User: Which surface of the Escherichia coli regulator of nucleoside diphosphate kinase does this 65-residue minibinder cover?

Target: MSRPTIIINDLDAERIDILLEQPAYAGLPIADALNAELDRAQMCSPEEMPHDVVTMNSRVKFRNLSDGEVRVRTLVYPAKMTDSNTQLSVMAPVGAALLGLRVGDSIHWELPGGVATHLEVLELEYQPEAAGDYLL

Starting binder: MSEREELKSEMYNAQRKFLKAVRRGDREAAEFYARIFLFLKAYLYGMTPEEVERLAEELRALMRR

Co-folded model of the target and the binder:
């Protein structure tokens, strides 16, 4: 049921805040849910980010526990979406659910009025912070 | 989480709330969170008086927009 306290760096938090302040997102359940998660998040700098946490621009291997399928996706901002086979928007339910989780975490996350998301984070194939890419 | 880690997280939260207040034009909230952010950063990083004043001016400049 509960989502663990997420870990987010201050760069990602600011960029997400700016995104959510756009009029197109005002009042959307996903936007409200992300705001709530950011309000209770553990925050750090990009340099302090643990290397096993899903961050923006991370390439994440995860299992959808509803259908058992394993997928690999790069978590991106909506404006950077070019290929849904390789990328996943942070504004999509699955993308929002993954943000800030550690490798090995499982989550059951219900959005208001939406379908519950049930995921397991299996691996980070790339994390910008672990690679020293602090300004992507 | 250690006391230091908790205070650092609070510092970043104050920074976040400050920037949000600036973007929405809420001067009172921006001043409130700027003071919290400045205090916590100065405490956690042992900032010199010169560093504190430089940061304070940066925050004031952001609030003038």
């Amino acid at each position: 049921m509960s989502r663990p306290t997420i870990i987010i760096n201050d760069l990602d938090a600011e960029r997400i805040d700016i995104l959510l302040e756009q009029p197109a997102y005002a009042g959307l359940p996903i936007a409200d849910a992300l705001n709530a998660e950011l309000d209770r998040a553990q925050m750090c700098s990009p340099e302090e980010m643990p290397h096993d946490v899903v961050t923006m621009n991370s390439r994440v291997k995860f299992r959808n526990l509803s259908d058992g399928e394993v997928r690999v996706r790069t978590l991106v901002y909506p404006a950077k979406m070019t290929d849904s086979n390789t990328q996943l928007s942070v504004m999509a339910p699955v993308g929002a659910a993954l943000l800030g989780l550690r490798v090995g975490d499982s989550i059951h996350w219900e959005l208001p009025g939406g379908v519950a998301t049930h995921l397991e984070v299996l691996e980070l194939e790339y994390q910008p912070e672990a690679a020293g890419d602090y300004l992507l | 989480m250690s006391e230091r880690e908790e205070l650092k997280s609070e510092m970043y939260n104050a920074q976040r709330k400050f920037l949000k207040a600036v973007r929405r034009g809420d001067r009172e909230a921006a001043e409130f969170y700027a003071r919290i952010f400045l205090f916590l950063k100065a405490y956690l990083y042992g900032m010199t008086p010169e560093e504190v004043e430089r940061l304070a001016e940066e925050l004031r400049a952001l609030m003038r927009r």

Advisor: It covers a largely acidic patch, including the target's helical Asp10, Glu14, Asp17, Glu21, Asp39 and Glu48 and a strand from Gln42 to Cys44. The binder lays its first helix across it. All structures and binding effects here come from computation rather than measurement.

User: Is binding preserved, improved or reduced following the binder swaps Ser9Trp+Tyr12Arg?

Advisor: Greatly reduced, the prediction says. In the first helix, Tyr12 rests against the target's Asp10, Met43, Cys44 and Ser45. Arginine loses Ser45 but forms salt bridges to Asp10 and Glu48, while the binder's Lys8 loses its own bridge. Tryptophan moves position 9's hydrogen bond from the target's Met43 backbone to Ala41. Either swap could be responsible.

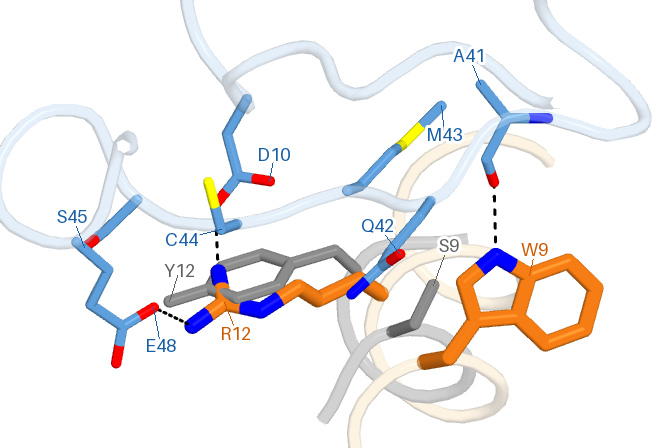
Ser9Trp+Tyr12Arg, with old side chains gray, new ones orange and target residues, including Asp10, Met43 and Glu48, blue. Throughout, dashed lines are the polar contacts of just the one model drawn; some don't hold up in repeat predictions, and the text doesn't count them.

User: In what direction, if any, would Tyr12Thr alone move binding?

Advisor: Sharply downward, as modelled. No reliable pose emerges. Threonine is probably too short to replace the ring's broad contact with the target strand.

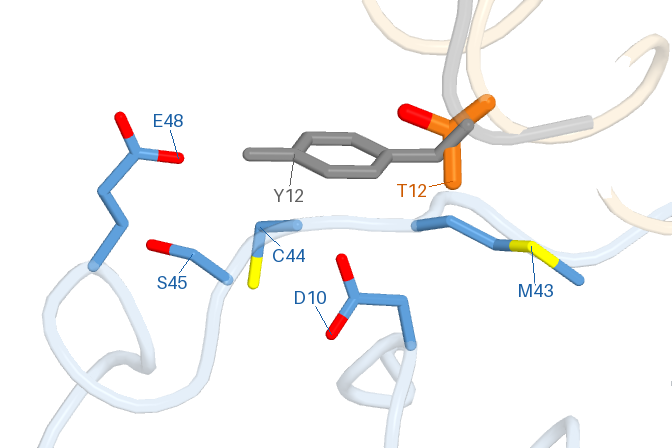
Tyr12Thr beside the target's Asp10, Met43, Cys44 and Ser45.

User: With Gln15Lys+Arg16Ile, is binding tightened or loosened?

Advisor: Loosened considerably, by the look of the prediction. The binder's Arg16 bridges to the target's Asp17 and Asp39. Isoleucine lies against target Asp10, Ala13, Glu14 and Met43 but has no charge to offer. New salt bridges, including one from binder Lys15 to target Asp10, apparently cannot compensate.

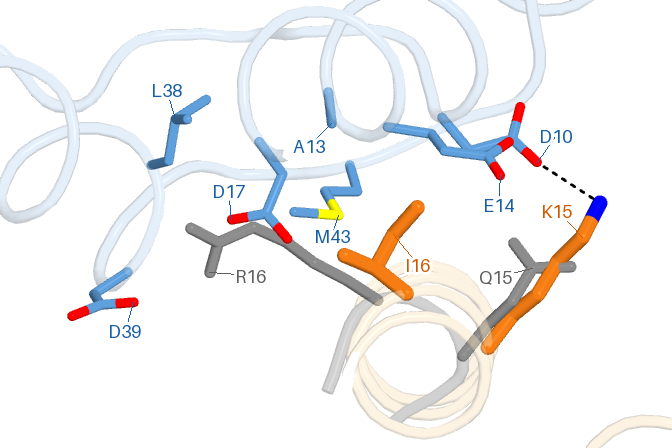
Gln15Lys+Arg16Ile with the target's Asp10, Asp17, Asp39 and Met43.

User: Does Arg60Gln+Arg64Asp preserve, improve or reduce binding?

Advisor: Predicted binding is preserved. Both positions sit in the third helix and make no lasting target contact before or after. The starting binder remains the parent sequence, the best so far and the base for each round.

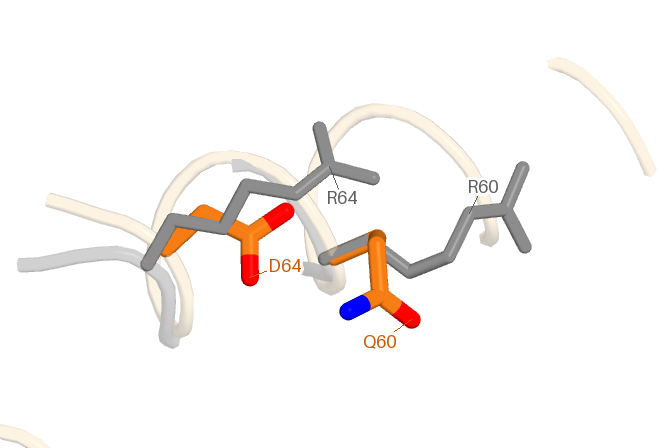
Arg60Gln+Arg64Asp, with no target residue near enough to draw.

User: Which way, if any, would Tyr12Ile+Arg16Trp+Lys20Trp move it?

Advisor: Far downward in the prediction, with no dependable pose. The binder gives up its tyrosine ring and the positive side chains beside the target's Asp17. Bulky, neutral tryptophans plausibly suit that acidic spot poorly, though this round cannot separate the swaps.

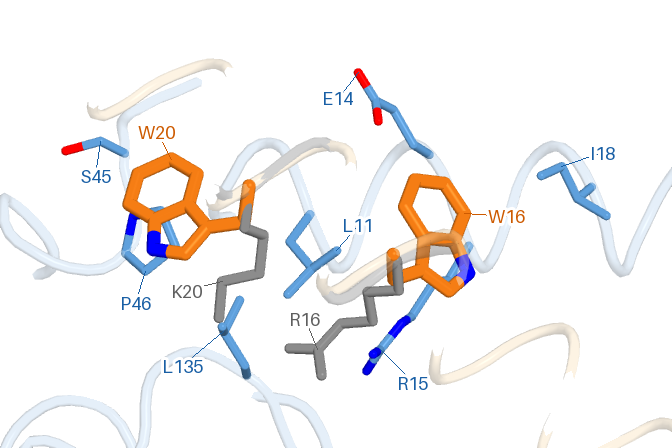
Arg16Trp+Lys20Trp near the target's Glu14, Arg15 and Ile18, with the old binder laid onto the new pose.

User: Does Arg16Tyr+Lys20Asn tighten or loosen binding?

Advisor: It is predicted to loosen it greatly. The binder's placement is again uncertain, even with Tyr12 intact. These side chains can hydrogen-bond, but that seems a poor substitute for positive charge near the target's Asp17 and Asp39.

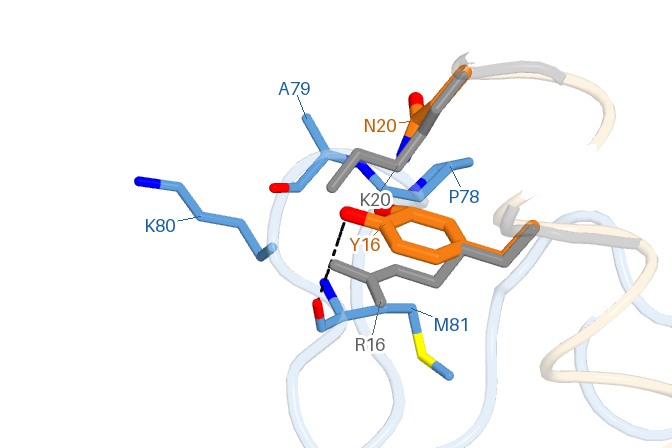
Arg16Tyr+Lys20Asn near target residues Pro78 to Met81, with the old binder overlaid on the new pose.

User: Is binding preserved, improved or reduced following Asn13Gln+Tyr45Glu?

Advisor: Improved, as computed, and this becomes the parent sequence. The binder's Asn13 only grazes the target. Glutamine, one carbon longer, hydrogen-bonds to the backbone of the target's Leu38 and Ala41 and rests against Met43. In the second helix, Tyr45Glu removes a faint contact with target Glu48. Glutamine's reach is a plausible explanation, but neither swap is tested alone.

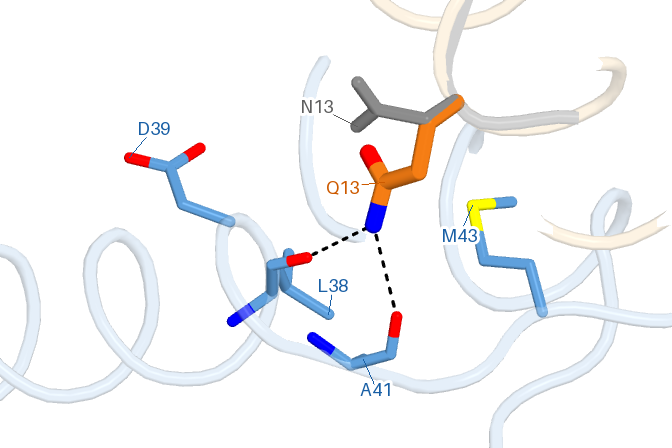
Asn13Gln with the target's Leu38, Asp39, Ala41 and Met43.

User: In what direction, if any, would Ser9Asn+Tyr12Leu move binding?

Advisor: Downward, by the prediction. Asparagine keeps the hydrogen bond to the target's Met43 backbone and adds contact with Gln42. Leucine retains target Met43 and Cys44 but misses Asp10 and Ser45, suggesting that it does only part of the ring's job.

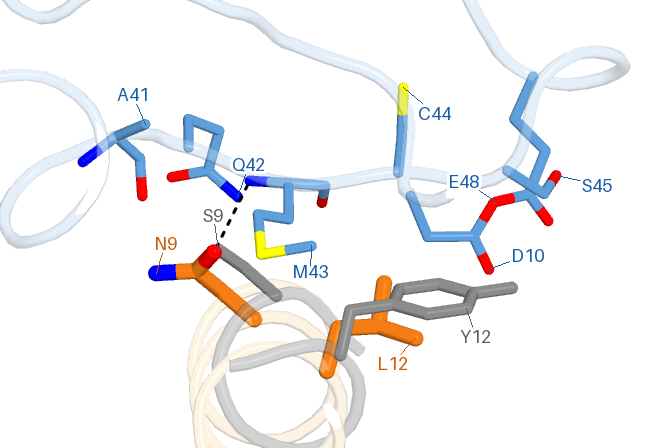
Ser9Asn+Tyr12Leu with the target's Asp10 and Gln42 to Ser45.

User: With Ser9Thr+Val22Ala+Arg64Asp, is binding tightened or loosened?

Advisor: Tightened, going by the model, and all three join the parent sequence. Threonine keeps serine's bond to the target's Met43 backbone and, with an extra methyl group, also leans on Gln42. The binder's Leu19 picks up contact with target Glu14. Binder positions 22 and 64 make no steady contact, though their contribution cannot be excluded.

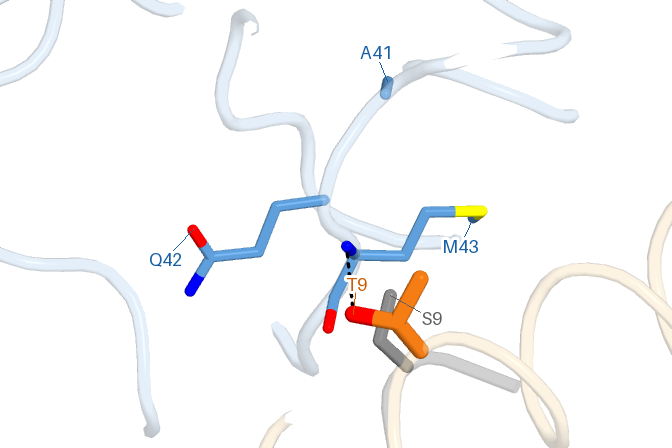
Ser9Thr beside the target's Ala41, Gln42 and Met43.

User: Does Gln13Glu preserve, improve or reduce binding?

Advisor: Expected binding is severely reduced, and no trustworthy pose remains. Glutamate is about the same size, but it cannot donate hydrogen bonds to the backbone of the target's Leu38 and Ala41. Its charge is probably also unwelcome on this acidic surface.

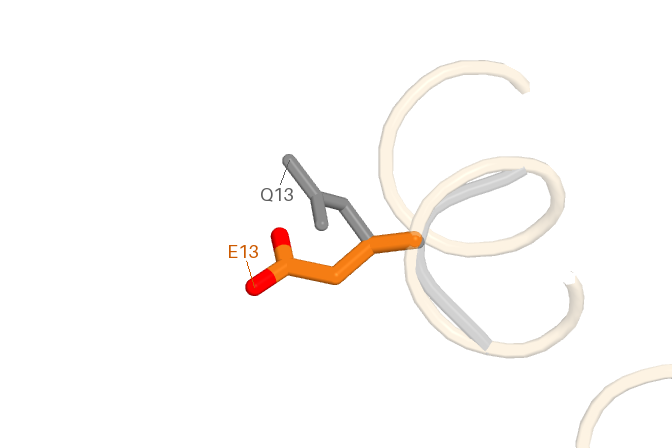
Gln13Glu, with the old binder laid onto the new pose and no target residue close enough to show.

User: Which way, if any, would Tyr12Ser+Lys20Arg move it?

Advisor: Steeply downward, as computed. Serine hydrogen-bonds to the target's Asp10 and touches Met43 but loses Cys44 and Ser45. The binder's Arg20 adds a salt bridge to target Asp39, which apparently cannot offset the missing ring.

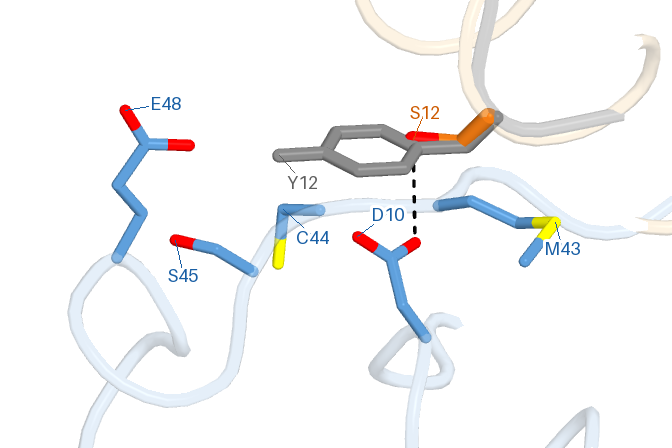
Tyr12Ser with the target's Asp10, Met43, Cys44 and Ser45.

User: Is binding tighter or looser with Met1Asn+Tyr12Asn?

Advisor: Much looser in the prediction. The binder's opening loop lets go of target Gln42, and the pose shifts. Asn12 bonds to the backbone of the target's Leu38, Asp39 and Ala41, leaving most of the surface that tyrosine covers. More hydrogen bonds need not mean a better fit.

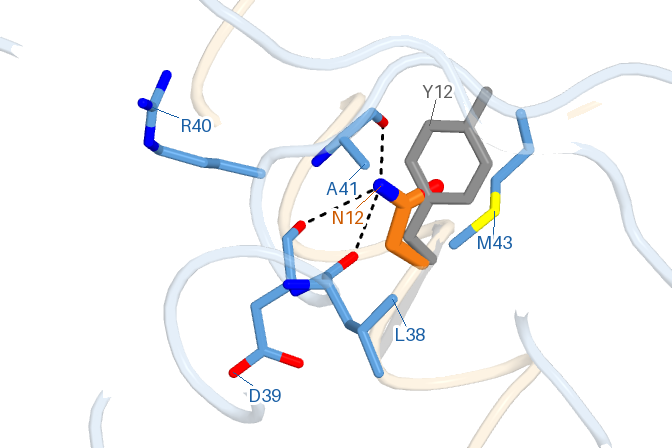
Tyr12Asn near the target's Leu38, Asp39 and Ala41, with the old binder overlaid on the new pose.

User: Is binding preserved, improved or reduced following Met1His+Tyr12Ile+Arg16Leu?

Advisor: Heavily reduced, as modelled. The binder takes a different pose in which none of the new residues holds on to the target. Losing the ring and the arginine's salt bridges together is the likely cause.

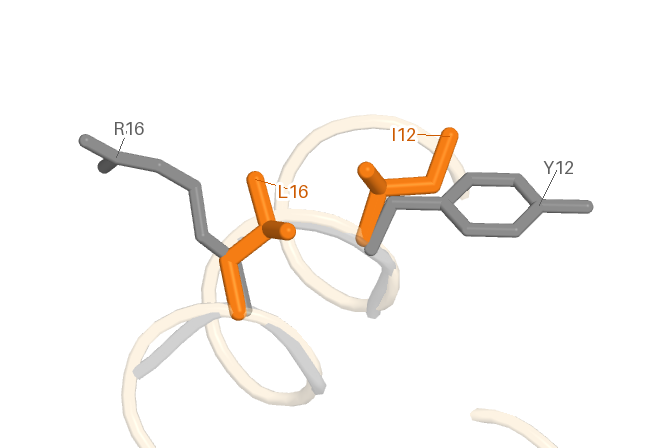
Tyr12Ile+Arg16Leu, with the old binder laid onto the new pose and no target residue within drawing range.

User: In what direction, if any, would Lys8Thr move binding?

Advisor: Slightly upward in the prediction, so it enters the parent sequence. This first-helix lysine forms a salt bridge with the target's Glu48, whereas threonine only brushes Met43, Cys44 and Glu48. The contacts do not explain the gain.

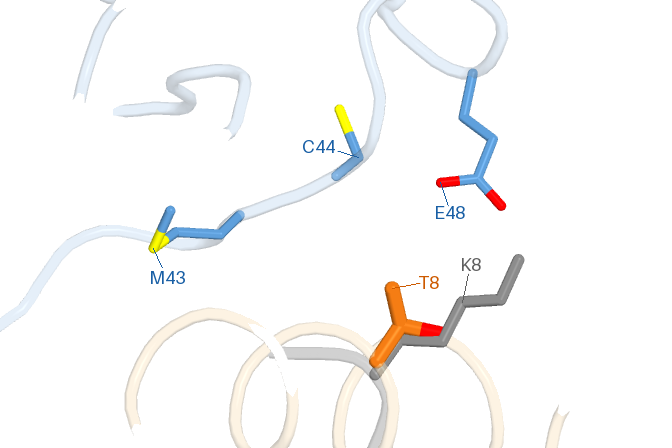
Lys8Thr with the target's Met43, Cys44 and Glu48.

User: With Ala22Val+Glu57Arg+Leu62Lys, is binding tightened or loosened?

Advisor: Seemingly neither, as computed. The restored valine in the first helix and the two third-helix positions have no lasting target contact either way. The parent sequence stays.

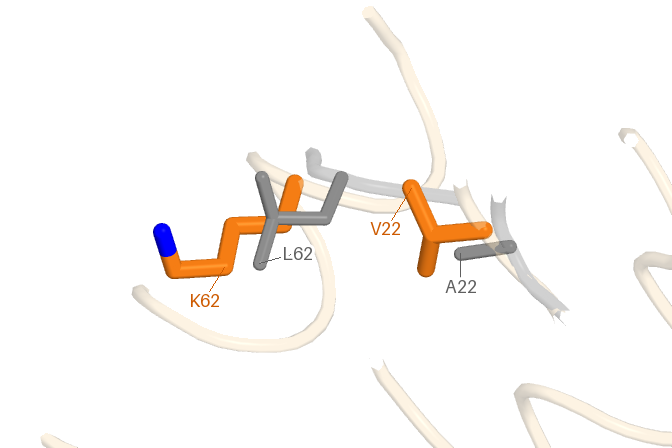
Ala22Val+Leu62Lys, with no target residue near enough to draw.

User: Does Leu62Ile preserve, improve or reduce binding?

Advisor: It is predicted to preserve it. One hydrophobic side chain replaces another in the third helix, neither engages the target steadily, and the swap is not kept.

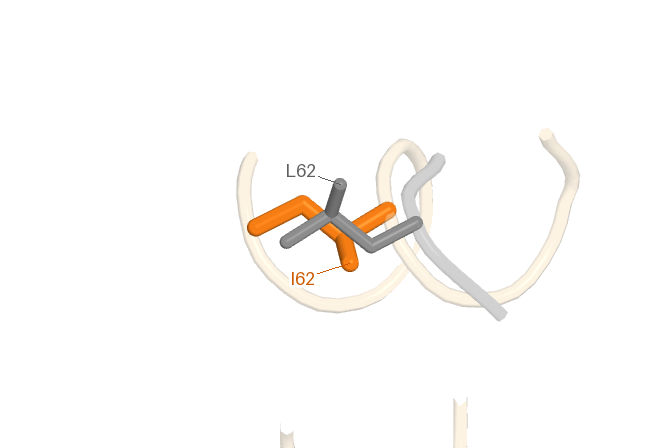
Leu62Ile, with no target residue close enough to show.

User: Which design comes out best overall?

Advisor: The one carrying Lys8Thr+Ser9Thr+Asn13Gln+Val22Ala+Tyr45Glu+Arg64Asp. It is predicted to bind far better than the starting binder, and its interface is modelled with confidence.

Final binder: MSEREELTTEMYQAQRKFLKAARRGDREAAEFYARIFLFLKAYLEGMTPEEVERLAEELRALMDR

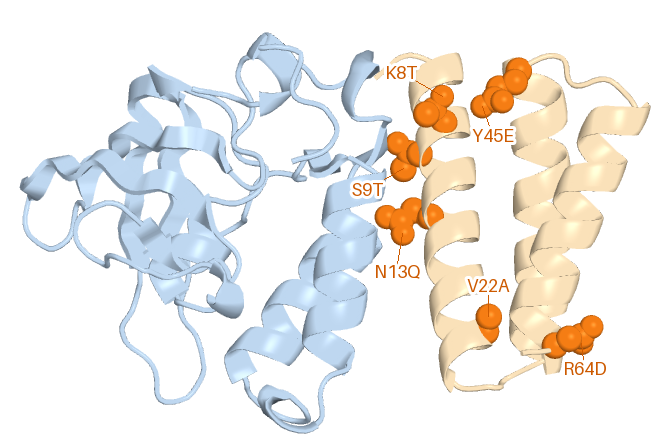
The whole final complex, with the target pale blue, the binder pale orange and side chains that differ from the start as orange spheres.

User: What does this target want from a binder?

Advisor: The predictions favor a first helix that combines close packing, backbone hydrogen bonds and well-placed positive charge. Binder position 12 calls for tyrosine, spread over the target's Asp10 and Met43 to Ser45. Every design that replaces it fares worse, though no other aromatic residue is tried there. Position 13 suits glutamine, a neutral donor that reaches the target's Leu38 and Ala41 backbone. Position 9 suits a small hydroxyl side chain, threonine in the best design, bonding to the target's Met43 backbone.

The predictions also favor keeping the binder's Arg16 against target Asp17 and Asp39, although it is only ever swapped alongside other residues. Further along, the best design keeps Leu19 on target Glu14, Lys20 by target Asp17 and Asn35, and Arg23 paired with target Glu21.

They argue against glutamate at binder position 13, neutral replacements at 16, and trading the ring at 12 for new polar contacts. The salt bridge from position 8 appears dispensable, and the third-helix swaps show no clear effect of their own.